Tuning a nanobody against a VRR-NUC domain

The surface this nanobody covers is a patch of helices and loops on a VRR-NUC domain-containing protein. Stretches from near both ends of the target chain meet there, mixing leucines and other nonpolar side chains with polar and positively charged ones.

Target sequence: MTTLSATGRLPAGHPIHTLTEKQLQGTITDMATLLGWRWFHVHDSRRSPAGFPDLVLVHPGQGRTLWRELKTAKGRVSPDQKVWLADLVAAGEDADVWRPADLASGRVLAELRGQG

Starting nanobody: EVQLVESGGGLVQPGGSLRLSCAASGFIFMIYFMSWVRQAPGKGLEWIGRIDLLSFVDYNPSLKSLVTISRDNSKNTLYLQMNSLRAEDTATYYCARGDGDSSYSPGGLDIWGQGTTVTVSS

The predicted pose of the binder on its target:
């Protein structure tokens, strides 16, 4: 009766969807640190190959590495970014995009905990 | 051990106010969604609202004007402020932990407190 979303997603107008990329990155890296991840965020993308992912996270205890492109709710993934993500996946890496909706849905938390 | 303990329930007169607390232990409180749910005698579970890890709150529309949910991550504590209480607000109030959007229903809540009883009566 009182479920806000039958699919488990917050409405498009929810304030979490207004996070800037910097706010999203800050929240995610704080979560990752608390959960035992080491991470690196590309500070100056002009010194990296075009489309290289913004964020790499490593958790030795879980035996996992994550490659993540961070985007705002409406941010577009560039062709170069798509190629990098696809090539990483083809190479057997866990590469994907995180958006504010992924915080709201619990996907980020699940992936950092090794449950998703 | 993961634990949620509600407190602050009791007898209150109609029109009164009450603040419930939920003390969390055994997990990293600040990264979880938290919900309040209530059950009136002889009734089913009614979702009150959910607070996310960024402290944004989504309320059951029918209760939105009566309640305020907040959290204090430094004290691992979730709060429910209730105002202008009515006899129909008599219920057992539960806090519960969730990990995302599915936390809007009891099926998406994985850890529950034992509840605290609020009685609104003259």
């Amino acid at each position: 009766m009182t479920t806000l979303s039958a699919t488990g997603r917050l409405p498009a107008g929810h304030p979490i969807h207004t996070l800037t990329e910097k706010q999203l990155q800050g929240t995610i890296t704080d979560m990752a640190t608390l959960l035992g991840w080491r991470w690196f965020h590309v500070h100056d993308s002009r010194r990296s190959p075009a489309g290289f992912p913004d964020l790499v996270l490593v958790h030795p205890g879980q035996g996992r590495t994550l490659w993540r492109e961070l985007k705002t709710a409406k941010g577009r993934v560039s062709p170069d970014q798509k190629v990098w993500l696809a090539d990483l996946v083809a190479a057997g890496e866990d590469a994907d995009v995180w958006r504010p909706a992924d915080l709201a849905s619990g996907r980020v938390l699940a992936e950092l905990r090794g449950q998703g | 051990e993961v634990q949620l303990v509600e407190s602050g329930g009791g007898l209150v007169q109609p029109g009164g106010s009450l603040r419930l607390s939920c003390a969390a232990s055994g997990f990293i409180f600040m990264i979880y969604f938290m919900s309040w749910v209530r059950q009136a005698p002889g009734k089913g579970l009614e979702w009150i609202g959910r607070i996310d890890l960024l402290s944004f709150v989504d309320y059951n529309p029918s209760l939105k004007s009566l309640v305020t949910i907040s959290r204090d991550n430094s004290k691992n504590t979730l709060y429910l402020q209730m105002n202008s209480l009515r006899a129909e607000d008599t219920a057992t109030y539960y806090c519960a932990r969730g990990d995302g959007d599915s936390s809007y229903s009891p099926g998406g809540l994985d850890i529950w407190g034992q509840g605290t009883t609020v009685t609104v009566s003259s």

Every structure and every effect on binding described here comes from computation, not experiment. Each round applies script-chosen mutations to the running best. Numbering is sequential along each chain, with no antibody scheme, and residues belong to the nanobody unless marked as the target's.

Problem: Round 1 makes M30K/F56Y. M30, in the CDR1 loop, rests on target L34, while F56, in CDR2, lies against target H14, P15 and I16. What do more polar side chains do here?

Solution: Computed binding goes up, and both mutations join the running best. K30 still meets target L34, probably through its hydrocarbon stem, and Y56 keeps target H14 and P15 but not I16. Neither mutation can be credited alone.

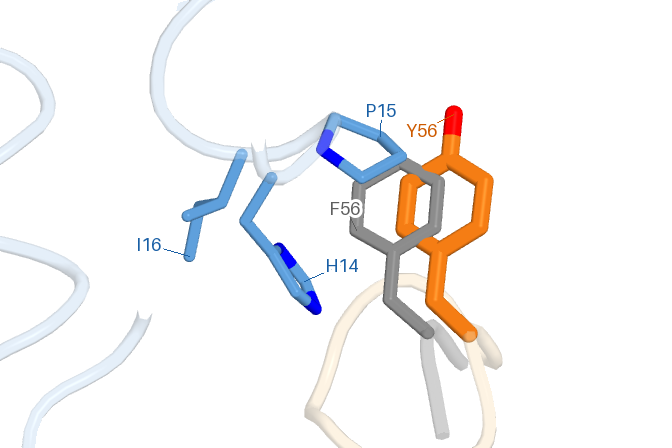
F56Y beside target H14, P15 and I16, with the old side chain gray, the new one orange and target residues blue. Here and below, any dashes link polar atoms that lie close in one sampled model; the text counts only contacts that most of the models share.

Problem: D99, in CDR3, only grazes target S105, G106 and L109. How does D99A fare in round 2?

Solution: It is expected to enhance affinity greatly and is carried forward. A99 just brushes target G106 and L109, so the likely benefit is removing a charge that is costly to shield from water beside a leucine.

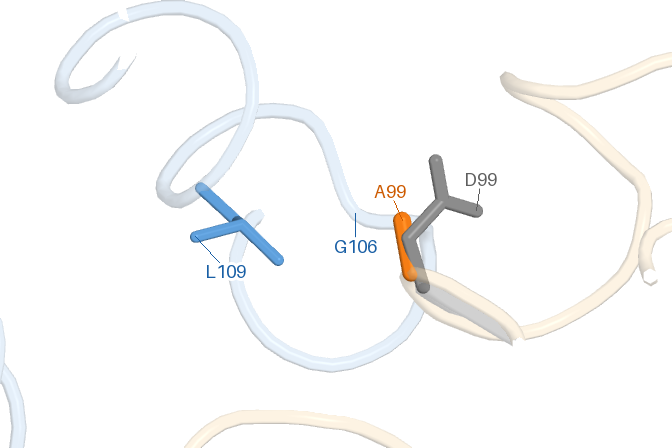
D99A with target G106 and L109.

Problem: Y104, in CDR3, has no consistent contact with the target. What happens when Y104G removes its ring in round 3?

Solution: Computed binding goes down, so Y104 stays. The glycine skims target L4, S5 and G8, and despite gains elsewhere, D101 loses its hydrogen bond to the backbone of target L10. A more flexible loop may position D101 less well.

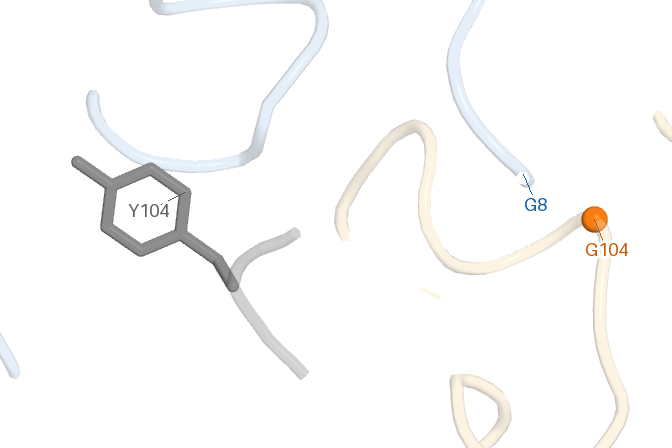
Y104G near target G8, with the old binder laid onto the new pose.

Problem: G108, also in CDR3, likewise lacks a steady partner on the target. Does G108Q matter in round 4?

Solution: The mutation is expected to reduce affinity and is dropped. Q108 finds no lasting contact either. Elsewhere, W47 reaches target T7 and R50 bonds to the backbone of target G8, which D101 leaves. These shifts do not clearly explain the result.

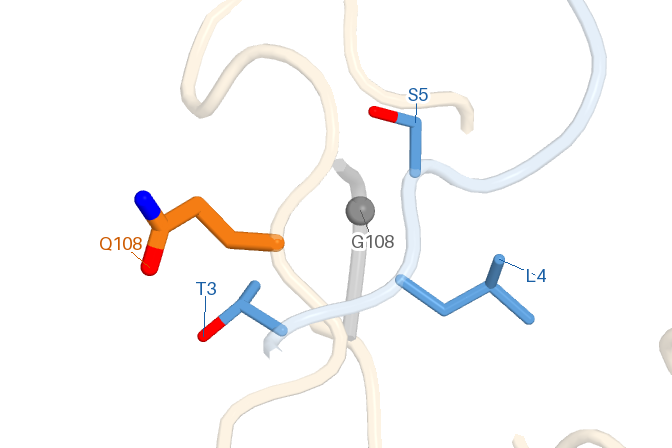
G108Q with target T3, L4 and S5.

Problem: Round 5 tries G100S/D101Y in CDR3. G100 lightly touches target A104, S105 and G106. D101 sits against target G8, R9, L10 and A104, hydrogen bonding to the backbone of the last two. What follows from enlarging both?

Solution: Computed binding goes down sharply, and the pair is discarded. No reliable pose emerges. Losing the aspartate's hydrogen bonding may contribute, but this round cannot separate the mutations.

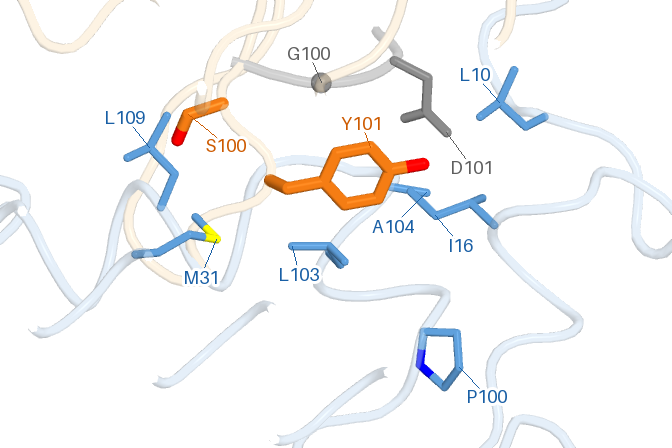
G100S/D101Y laid onto the earlier design's pose, near target L10, L103 and A104.

Problem: Y32, in CDR1, leans on target L109 and hydrogen bonds to target R113, while L54, in CDR2, touches target L19. What does Y32M/L54I do in round 6?

Solution: It is expected to reduce affinity greatly, leaving the running best as it was. The variant cannot be placed with confidence. Methionine lacks tyrosine's hydroxyl and isoleucine branches closer to the backbone than leucine, so either could spoil the fit.

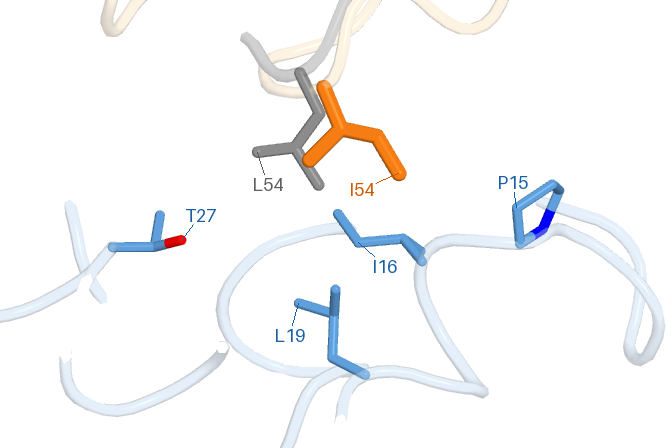
L54I with target P15, I16, L19 and T27.

Problem: Round 7 replaces two CDR3 glycines through G100P/G107D. G100 skims target A104, S105 and G106, and G107 has no stable contact. How does the design respond?

Solution: Computed binding goes far down, with no dependable pose, and both glycines remain. Proline restricts the backbone and aspartate adds a charge, either of which might disturb the loop.

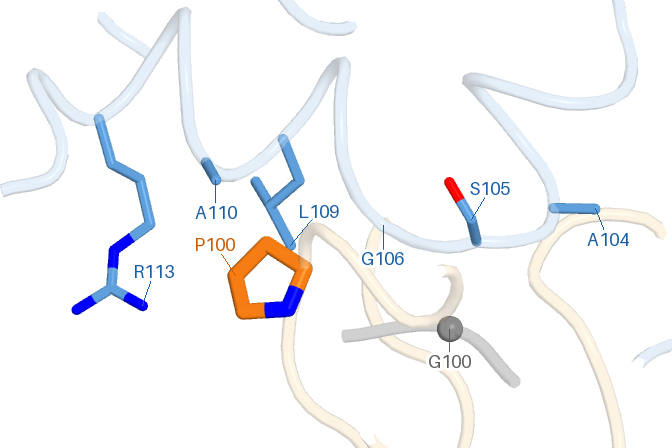
G100P laid onto the earlier design's pose, near target A104, S105 and G106.

Problem: Round 8 makes G100F alone. What does an aromatic ring do where glycine just reaches target A104, S105 and G106?

Solution: The ring is expected to reduce affinity severely and is not kept. The pose is again uncertain. There may be too little room, or the loop may need a backbone shape that favors glycine.

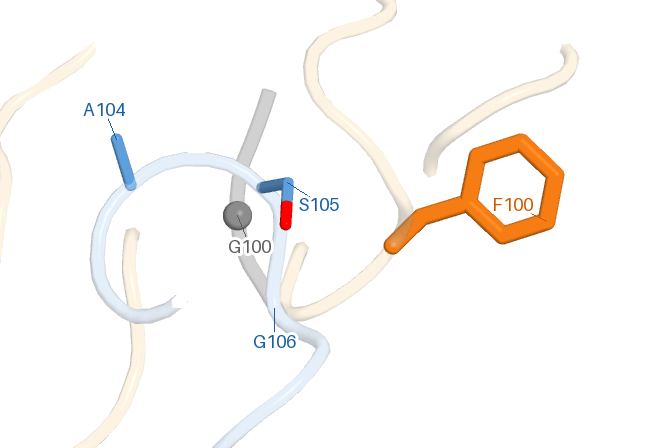
G100F laid onto the earlier design's pose, with target A104, S105 and G106.

Problem: Round 9 takes G100S by itself. How does a small polar side chain compare with glycine's glancing contact at target A104, S105 and G106?

Solution: Computed binding goes down steeply, so G100 stays. S100 presses on target S105, but F33 loses target A104, L53 loses target L103 and D101 loses target G8. Even a small side chain seems to unsettle the interface, which could be enough to account for round 5.

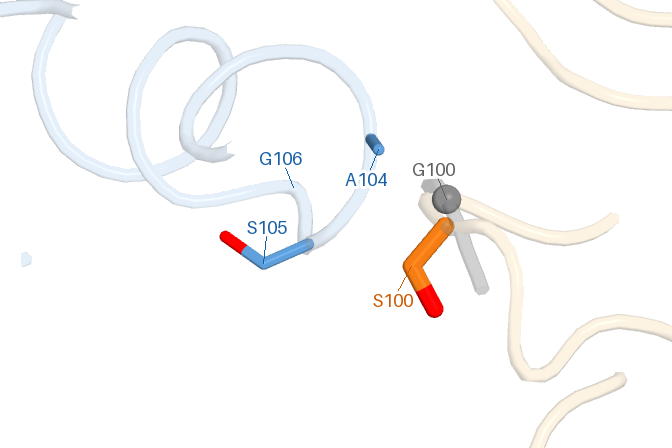
G100S with target A104, S105 and G106.

Problem: In the running best, Y56 of CDR2 lies on target P15. What comes of the flexible chain that Y56M brings in round 10?

Solution: This swap is expected to reduce affinity substantially and is set aside. M56 touches target H14 and P15, and R50 gains a bond to the backbone of target G8, so contacts alone do not explain the drop. A flat ring may suit the proline better.

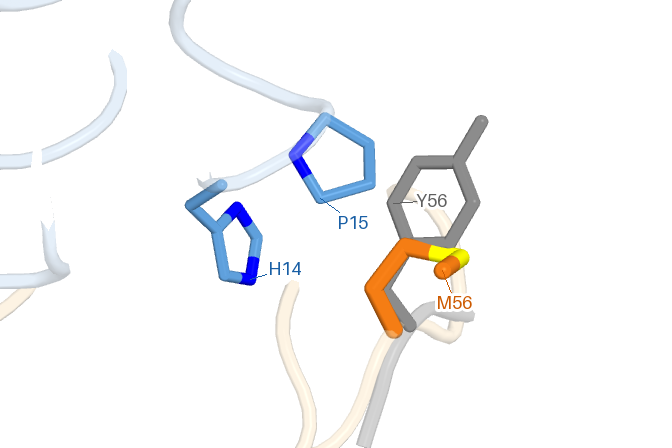
Y56M with target H14 and P15.

Problem: L53, in CDR2, nestles against target M31 and L103, both in helices. What is the effect of L53Y in round 11?

Solution: Computed binding goes down a long way, and leucine is retained. Y53 keeps both contacts and hydrogen bonds to the backbone of target L103, but the nanobody shifts. F33 and R50 gain contacts, while K30 leaves target L34 and D101 leaves target G8 and R9. The larger side chain probably forces a poorer overall fit.

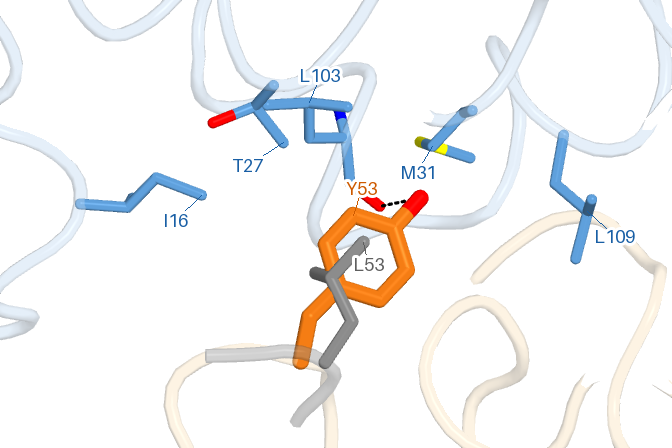
L53Y among target I16, T27, M31, L103 and L109.

Problem: Round 12 puts an acid where Y56 meets target P15. How does Y56D turn out?

Solution: Y56D is expected to reduce affinity greatly and is rejected. No trustworthy pose is found, but a short, charged side chain is plausibly a poor cover for proline's nonpolar ring.

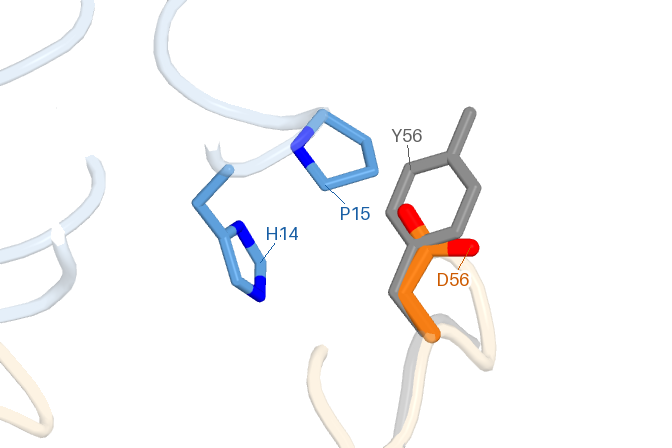
Y56D laid onto the earlier design's pose, beside target H14 and P15.

Problem: Round 13 revisits the leucine that touches target M31 and L103. What does L53F, a ring without a hydroxyl, do?

Solution: Computed binding goes down, though less than with tyrosine, and L53 stays. F53 adds target I16 and T27, and other contacts form nearby, while D101 loses target G8. Both aromatic results suggest a space better shaped for leucine, even when a ring touches more.

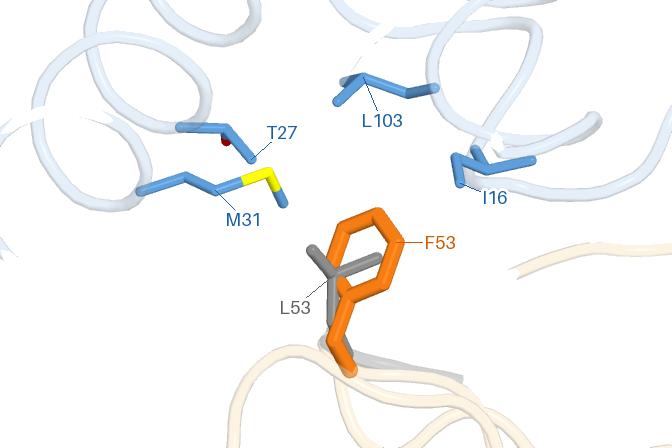
L53F among target I16, T27, M31 and L103.

Problem: F33, in CDR1, rests against target A104. Where does F33M lead in round 14?

Solution: It is expected to reduce affinity markedly, so F33 is kept. M33 meets target G106 instead, and the pose moves. Despite gains that include a salt bridge from D110 to target R113, D101 loses target G8 and R9 and its bond to target L10. The ring likely helps seat the nanobody.

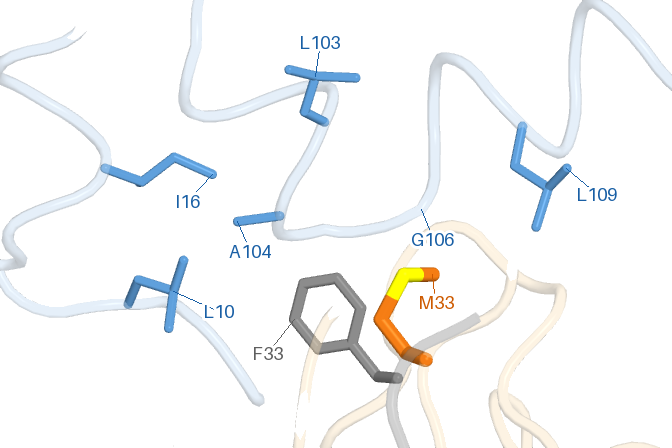
F33M near target L10, A104 and G106.

Problem: In CDR2, R50 grazes target L10, and D52 brushes target H14 and I16. What happens when R50E/D52E reverses one charge and extends the other in round 15?

Solution: Computed binding goes down heavily, and neither mutation survives. Without a credible pose the cause is unclear, though two nearby acids might repel each other and distort the loop.

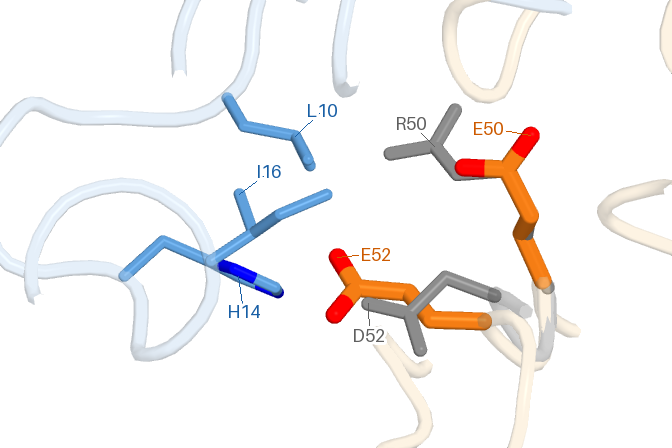
R50E/D52E laid onto the earlier design's pose, with target L10, H14 and I16.

Problem: D58, in CDR2, hydrogen bonds to target H14. What does D58Y make of that position in round 16?

Solution: The mutation is expected to enhance affinity and enters the running best. Y58 lies along target R9, L10 and P11. F33 gains target L10, W47 gains target G8, and R50 bonds to that glycine's backbone, although D101 no longer touches it. Broad coverage of this loop apparently outweighs the aspartate's hydrogen bond.

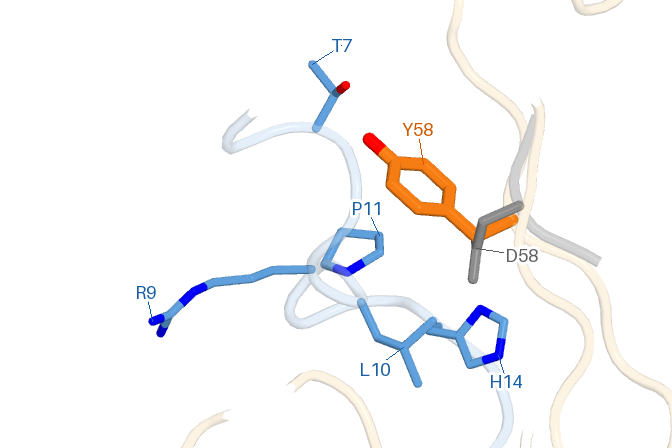
D58Y with target T7, R9, L10, P11 and H14.

The best design overall carries M30K/F56Y/D58Y/D99A. Its interface is confidently modelled, and its predicted binding is far better than the starting nanobody's.

Final sequence: EVQLVESGGGLVQPGGSLRLSCAASGFIFKIYFMSWVRQAPGKGLEWIGRIDLLSYVYYNPSLKSLVTISRDNSKNTLYLQMNSLRAEDTATYYCARGAGDSSYSPGGLDIWGQGTTVTVSS

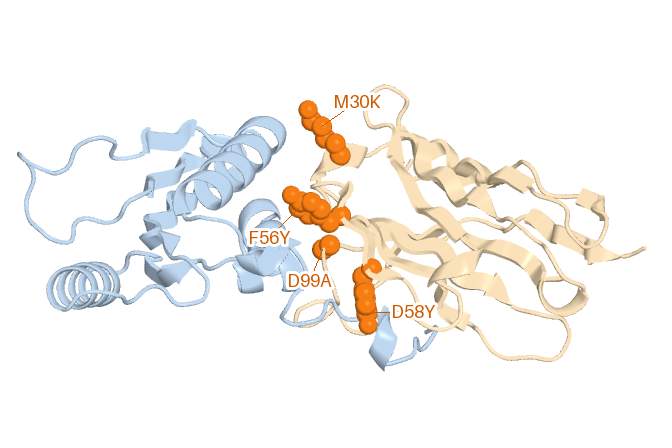
The final complex, with the target pale blue, the binder pale orange and side chains that differ from the start as orange spheres.

Against this target, the predictions favor well-fitted nonpolar side chains on the helices. I28 and I31 cover the stretch around target M31, L34 and L35, while L54 meets target L19, and Y32 touches target L109 and bonds to target R113. Leucine is preferred to an aromatic at position 53, phenylalanine to methionine at 33, and a small, uncharged alanine to aspartate at 99.

On the target's loops, they favor aromatic rings beside prolines, with Y56 on target P15 and Y58 on target R9, L10 and P11. In the final model, D101 hydrogen bonds to the backbone of target L10 and A104, R50 to that of target G8, and D52 to target H14, although none of these three was mutated alone.

The predictions argue against any side chain at position 100, extra bulk at 53, and removing the rings at 33 or 56. They also favor keeping G108 and Y104, the latter resting on target S105 and R107 in the final model, and avoiding new contacts that come at the price of shifting the whole nanobody.